Nanobody substitutions at an Ig-like domain protein of Enterococcus faecalis

The site on this bacterial Ig-like domain-containing protein from Enterococcus faecalis poses a problem of mixed chemistry. Its loops and strands set prolines and other nonpolar side chains beside acidic and polar groups, so a binder must cover the former without depriving the latter of hydrogen bonds. All structures and binding outcomes described here come from computation, not measurement.

Target sequence: MKERIYYFYIILIFPISFINQERIAFAETVNTPTNEYLNQKEDKRYVEAKDSEIYAGDLWDPKDNFVSATDRTGNPIYWGNPQLSVNIYDFDPNRASLYDVRYYFKDTNINSLIQIRVKSSIEAKDS

Starting nanobody: QVQLQQSGGGLVQAGGSLRLSCAASGRTSRNPQYGWFRQAPGKEREFVGGIYTYSGSTTYADSVRGRFTISRDDAKATVYLQMNSLKPEDTAVYYCATVNNYSYIASEDSYDIWGQGTQVTVSS

Folding the sequences together gives this model.
Amino acid sequence: MKERIYYFYIILIFPISFINQERIAFAETVNTPTNEYLNQKEDKRYVEAKDSEIYAGDLWDPKDNFVSATDRTGNPIYWGNPQLSVNIYDFDPNRASLYDVRYYFKDTNINSLIQIRVKSSIEAKDS
Amino acid sequence: QVQLQQSGGGLVQAGGSLRLSCAASGRTSRNPQYGWFRQAPGKEREFVGGIYTYSGSTTYADSVRGRFTISRDDAKATVYLQMNSLKPEDTAVYYCATVNNYSYIASEDSYDIWGQGTQVTVSS
């Protein structure tokens, strides 16, 4: 349900059908048009995160892989903002494997999927 | 499914200490985030403190900073709230909560699974 509008925006359904119905009742102050209509379809939120490698047993925090994010108007936001979350799936920083981790805006499809490689901490003892 | 089993609590004199426990069951690994909340009679539930378990990073509400400490025992999948220097205003039902992701630590909306609550009463 959450990629609800981005693809309709690309299909140009926005220009005509989404003039704010509640705003039509305020015709005297109505932001006609284009600007308000475009603002409804221009959500500038994004989140960027990066891949990384750690050794099993290393401490890990979501800030370690976070790069940047913006709010709906394009202003920078930082890790710790209530709208940002991380889906860690089966990530376990104590178990060697390759893991998917997804940074996302809550209740949206805006996200960044990254990988964290957890390396065995005992591989160096083979010689 | 993960379930939280709370224990501890009870009646204590002002200046005393209590330790609350929150044990997770039904999971082979610990969740990455736990929060403690409390609700006093007639008030909204408020954040007390939380822990991100993979880093050990903790966060506390200003009203309890320096008096309350969160710790964990990974082998028991249990998180603890050590409450020292208790005051009558600490009287509340205390809840632990968890989620299998990382979200804003101080928001009730970040947590999917809640314990049933434990009464703490601090008498003068």

Residues are numbered sequentially along each chain, not by an antibody scheme. Each variant carries one substitution in the nanobody and is compared with the parent, the best design up to that point.

1. Asn101Leu replaces a CDR3 amide that hydrogen-bonds to the target's Tyr104. The substitution is predicted to be harmful, and the variant yields no reliable binding pose. Leucine is similar in size but nonpolar, which may suit this polar spot poorly.

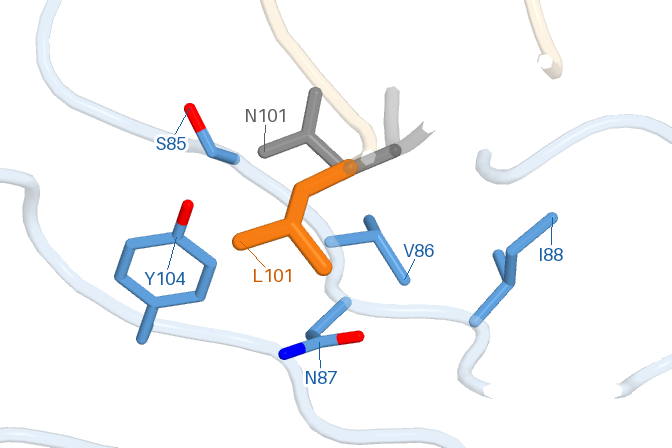
Asn101Leu near target Asn87 and Tyr104, with the old side chain gray, the new one orange and target residues blue. Dashes in these pictures mark polar contacts in a single prediction; the description keeps to bonds found in a majority of the models.

2. Tyr104Val alters the nanobody's own Tyr104, a CDR3 residue that rests against target Pro82. It is expected to hurt, and the complex cannot be modelled with confidence. Aromatic rings stack well on proline, and a short, branched valine probably cannot supply the same surface.

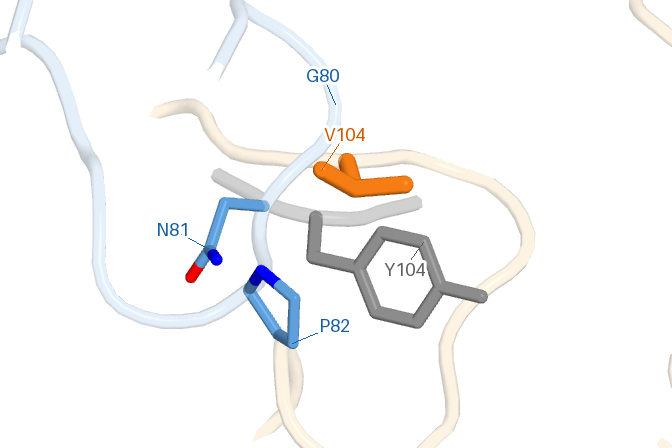
Tyr104Val with target Gly80, Asn81 and Pro82.

3. Tyr54Pro removes a CDR2 ring that lies against target Pro93. The variant comes out behind in the prediction, with no dependable pose. Loss of the aromatic surface is a likely cause, and proline may also constrain the loop backbone.

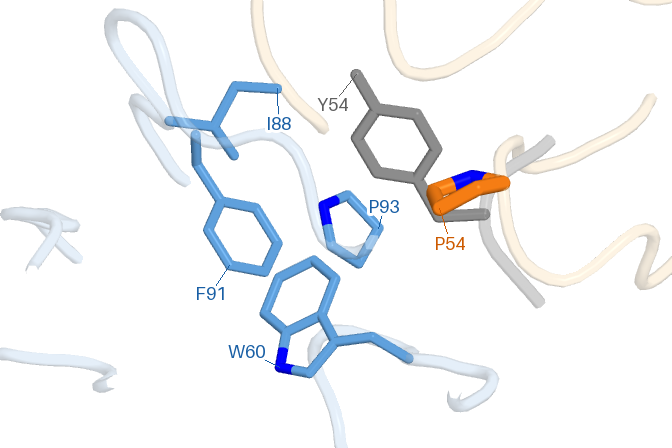
Tyr54Pro with target Trp60, Phe91 and Pro93.

4. Tyr102Asn changes a CDR3 residue that contacts target Trp60, Pro62, Val86 and Ile88 and shares a backbone hydrogen bond with Val86. It is predicted to weaken binding, and no clear docking arrangement emerges. A small polar amide is presumably a poor cover for this hydrophobic patch.

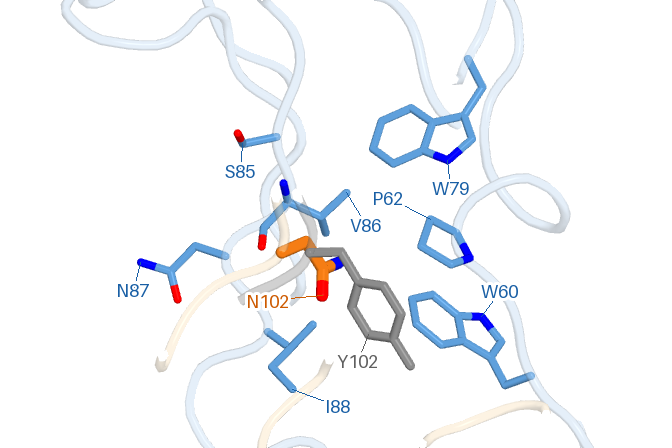
Tyr102Asn with target Trp60, Pro62, Val86 and Ile88.

5. Asn101Phe puts an aromatic ring in place of the amide bonded to target Tyr104. This is predicted to be deleterious, and the pose is again uncertain. Together with the leucine variant, it suggests that the position is poorly suited to hydrophobic side chains.

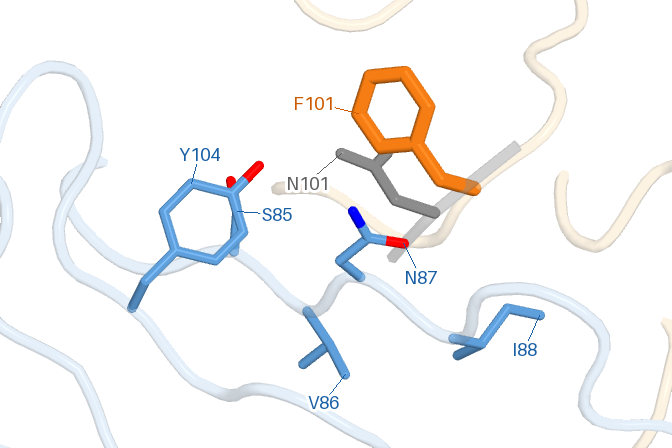
Asn101Phe with target Ser85, Asn87 and Tyr104.

6. Ser55His replaces a CDR2 serine that sits against target Asp61, hydrogen-bonds to it, and pairs backbone to backbone with target Trp60. The substitution is expected to hurt and leaves the nanobody without a well-defined placement. Histidine can form hydrogen bonds too, but its ring may be too bulky for so close an approach.

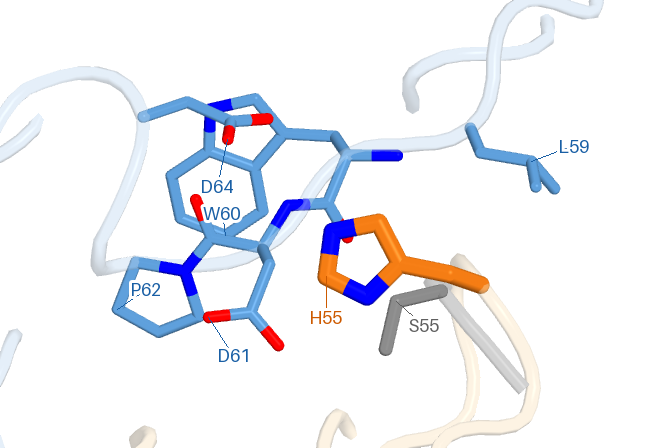
Ser55His with target Trp60, Asp61 and Pro62.

7. Tyr52Leu changes a CDR2 residue that only grazes target Asp61. It is predicted to strengthen binding greatly, and the variant becomes the parent. Leu52 lies against target Pro62, where a compact nonpolar side chain plausibly fits better than tyrosine. The hydrogen bond from nanobody Asn101 to target Tyr104 is absent in this model, so that bond alone may not explain the earlier results at position 101.

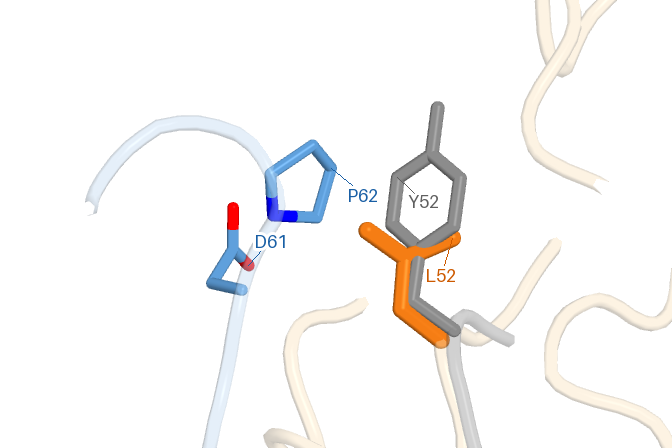
Tyr52Leu with target Asp61 and Pro62.

8. Thr53Trp enlarges the next CDR2 residue, which has no persistent contact with the target. The variant comes out ahead in the prediction and is carried forward, with Leu52 retained. Trp53 makes no lasting contact either, so the contacts do not explain the gain. An effect on loop shape is possible.

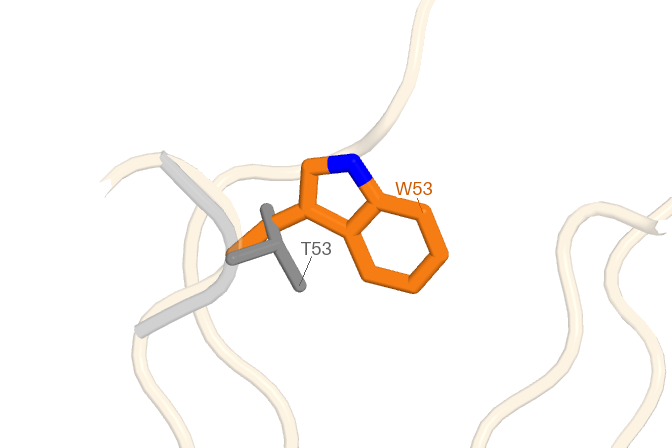
Thr53Trp, with no target residue near enough to be drawn.

9. Tyr104Gln exchanges the nanobody ring on target Pro82 for a flexible amide. This is predicted to be strongly deleterious. Gln104 still touches Pro82, which suggests that reaching the proline is not enough and that the broad, flat face of tyrosine matters.

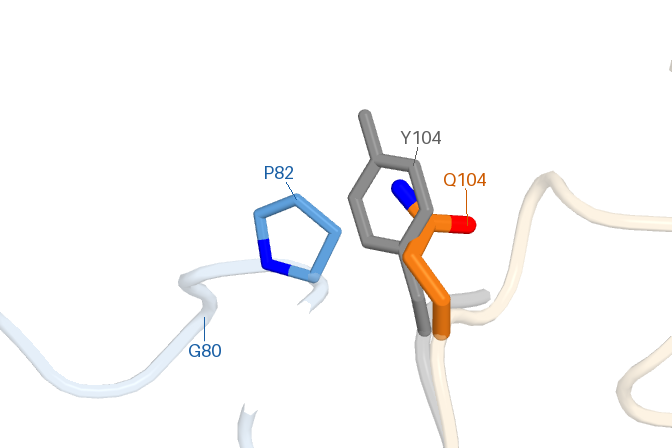
Tyr104Gln with target Gly80 and Pro82.

10. Ser57Asn alters a CDR2 residue in marginal contact with target Asp61. It is predicted to be neutral, and the parent keeps its serine. Asn57 does hydrogen-bond to Asp61, but a bond at the edge of an interface may gain little over the bonds to water that it replaces.

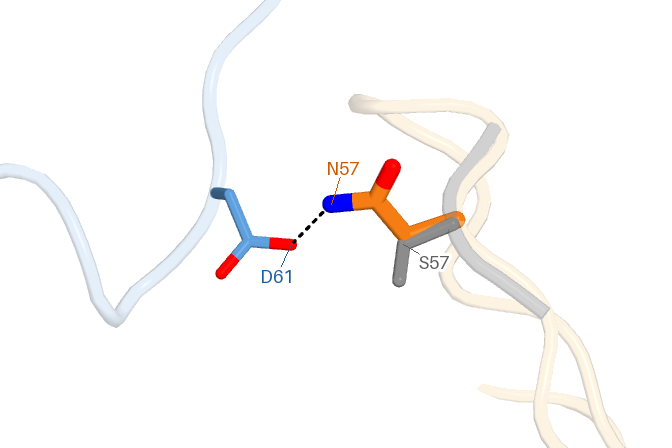
Ser57Asn with target Asp61.

11. Tyr102Phe removes only the hydroxyl from the ring that covers target Trp60, Pro62, Val86 and Ile88. The variant comes out far behind in the prediction. Phe102 keeps the same packing partners and the backbone bond to Val86, so the contacts give no reason for so large a loss.

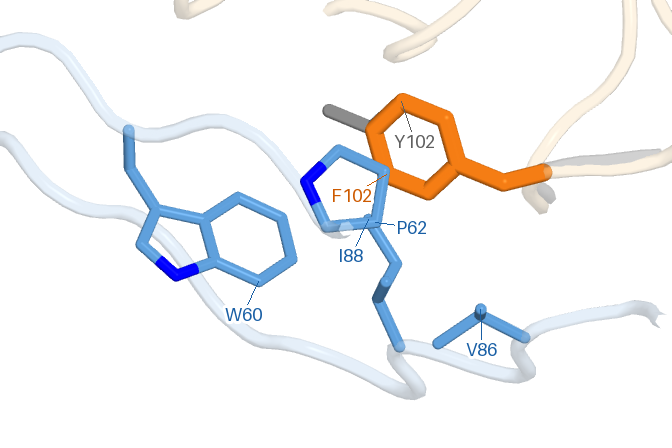
Tyr102Phe with target Trp60, Pro62, Val86 and Ile88.

12. Tyr102Ile places a branched aliphatic side chain where the ring meets that same hydrophobic patch. The substitution is predicted to be beneficial and joins Leu52 and Trp53 in the parent. Ile102 preserves the packing and the backbone bond to target Val86. Neither the ring nor the hydroxyl is therefore required. Since phenylalanine is also nonpolar, the advantage may lie in shape, although the contacts do not show it.

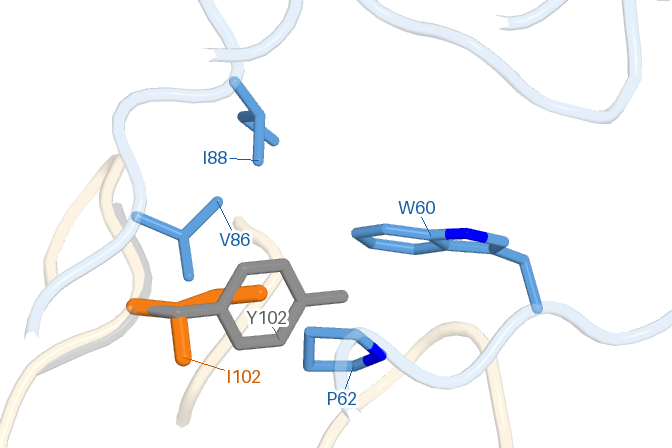
Tyr102Ile with target Trp60, Pro62, Val86 and Ile88.

13. Leu52Arg introduces a positive charge where leucine meets target Pro62. It is predicted to be very harmful, and no trustworthy pose results. Although the acidic target Asp61 is nearby, the position appears to favor compact nonpolar packing over a long, charged side chain.

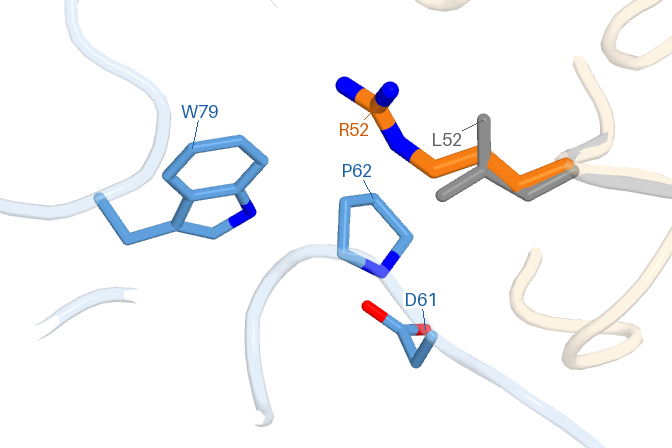
Leu52Arg with target Asp61, Pro62 and Trp79.

14. Tyr104Arg swaps the nanobody tyrosine on target Pro82 for a basic residue. It is expected to hurt badly, and the binding mode is left unresolved. Like valine and glutamine, arginine lacks an aromatic ring, and the nearby target Lys106 may also disfavor its charge.

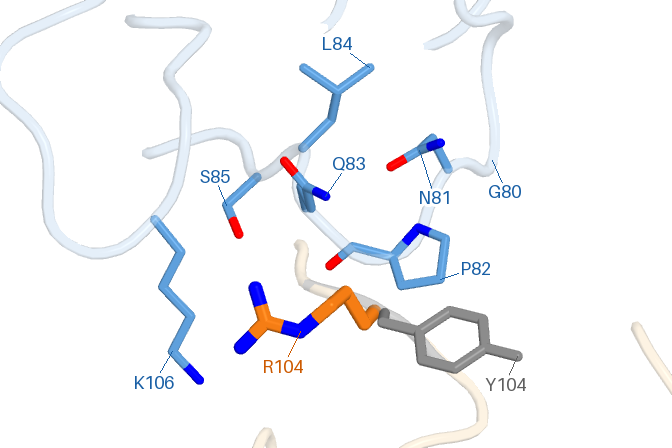
Tyr104Arg with target Pro82, Leu84 and Lys106.

15. Tyr54Ser shortens a residue that, in the current parent, packs against target Trp60 as well as Pro93 and forms a backbone hydrogen bond with Trp60. Binding is predicted to weaken sharply, with no convincing pose. Serine keeps a hydroxyl and an ordinary backbone, which points to the missing ring as the likely cause.

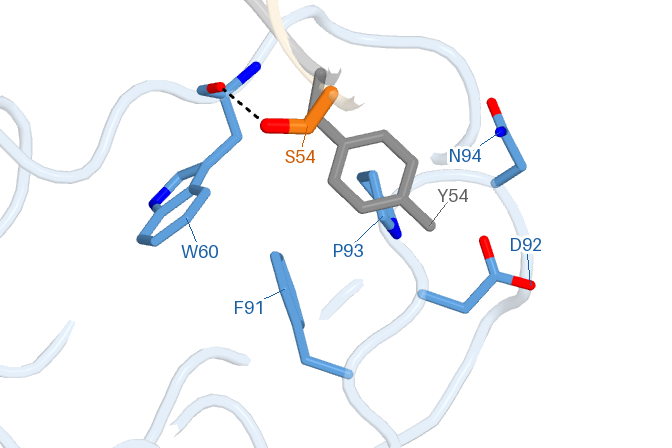
Tyr54Ser with target Trp60, Phe91 and Pro93.

16. Tyr54Met replaces the same ring, lying against target Trp60 and Pro93, with a flexible nonpolar chain. The variant falls far behind in the prediction and cannot be placed reliably on the target. Hydrophobicity alone seems insufficient, and the results for proline, serine and methionine all fit a need for a rigid aromatic surface.

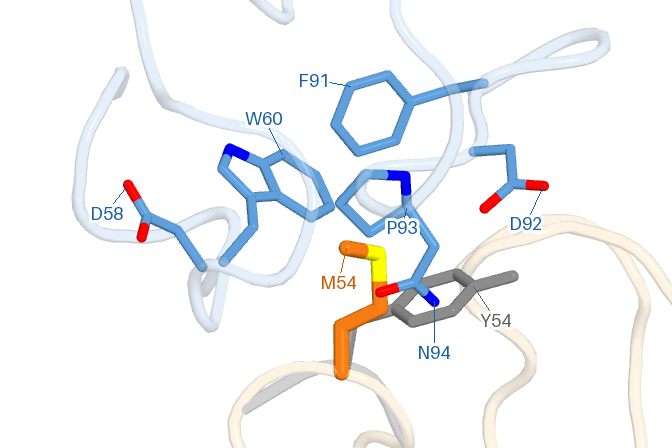
Tyr54Met with target Trp60, Phe91 and Pro93.

The best design overall is variant 12, which combines Tyr52Leu, Thr53Trp and Tyr102Ile. It comes out far ahead of the starting nanobody in the prediction, and its interface is modelled with confidence.

Final nanobody: QVQLQQSGGGLVQAGGSLRLSCAASGRTSRNPQYGWFRQAPGKEREFVGGILWYSGSTTYADSVRGRFTISRDDAKATVYLQMNSLKPEDTAVYYCATVNNISYIASEDSYDIWGQGTQVTVSS

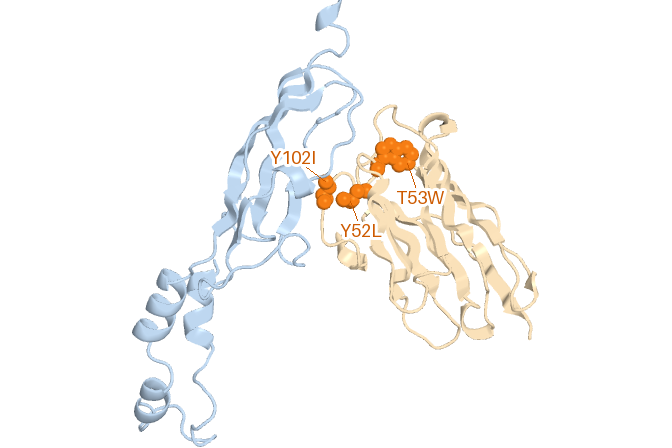
The final complex, with the target pale blue, the nanobody pale orange and side chains that differ from the start as orange spheres.

For this target, the predictions favor a binder whose CDR2 and CDR3 cover the nonpolar surface with well-matched shapes. Branched aliphatic side chains do best in two places: Leu52 on target Pro62, and Ile102 on target Trp60, Pro62, Val86 and Ile88. Tyrosine is preferred in two others: Tyr54 against target Trp60 and Pro93, and nanobody Tyr104 on target Pro82. Trp53 is favored without a direct contact.

Small polar residues complete the modelled interface. Ser55 bonds to target Asp61, and Asn101 bonds in the final design to both target Tyr104 and the backbone of target Asn87. Backbone hydrogen bonds tie nanobody positions 54 and 55 to target Trp60, and position 102 to target Val86. Nanobody Ser103 bonds to target Ser85 and Pro32 in CDR1 rests on target Ile88, but neither is tested by substitution.

The predictions argue against nonaromatic replacements at nanobody positions 54 and 104, hydrophobic residues at 101, histidine at 55, arginine at 52, and asparagine or phenylalanine at 102. An added hydrogen bond from position 57 brings no predicted benefit.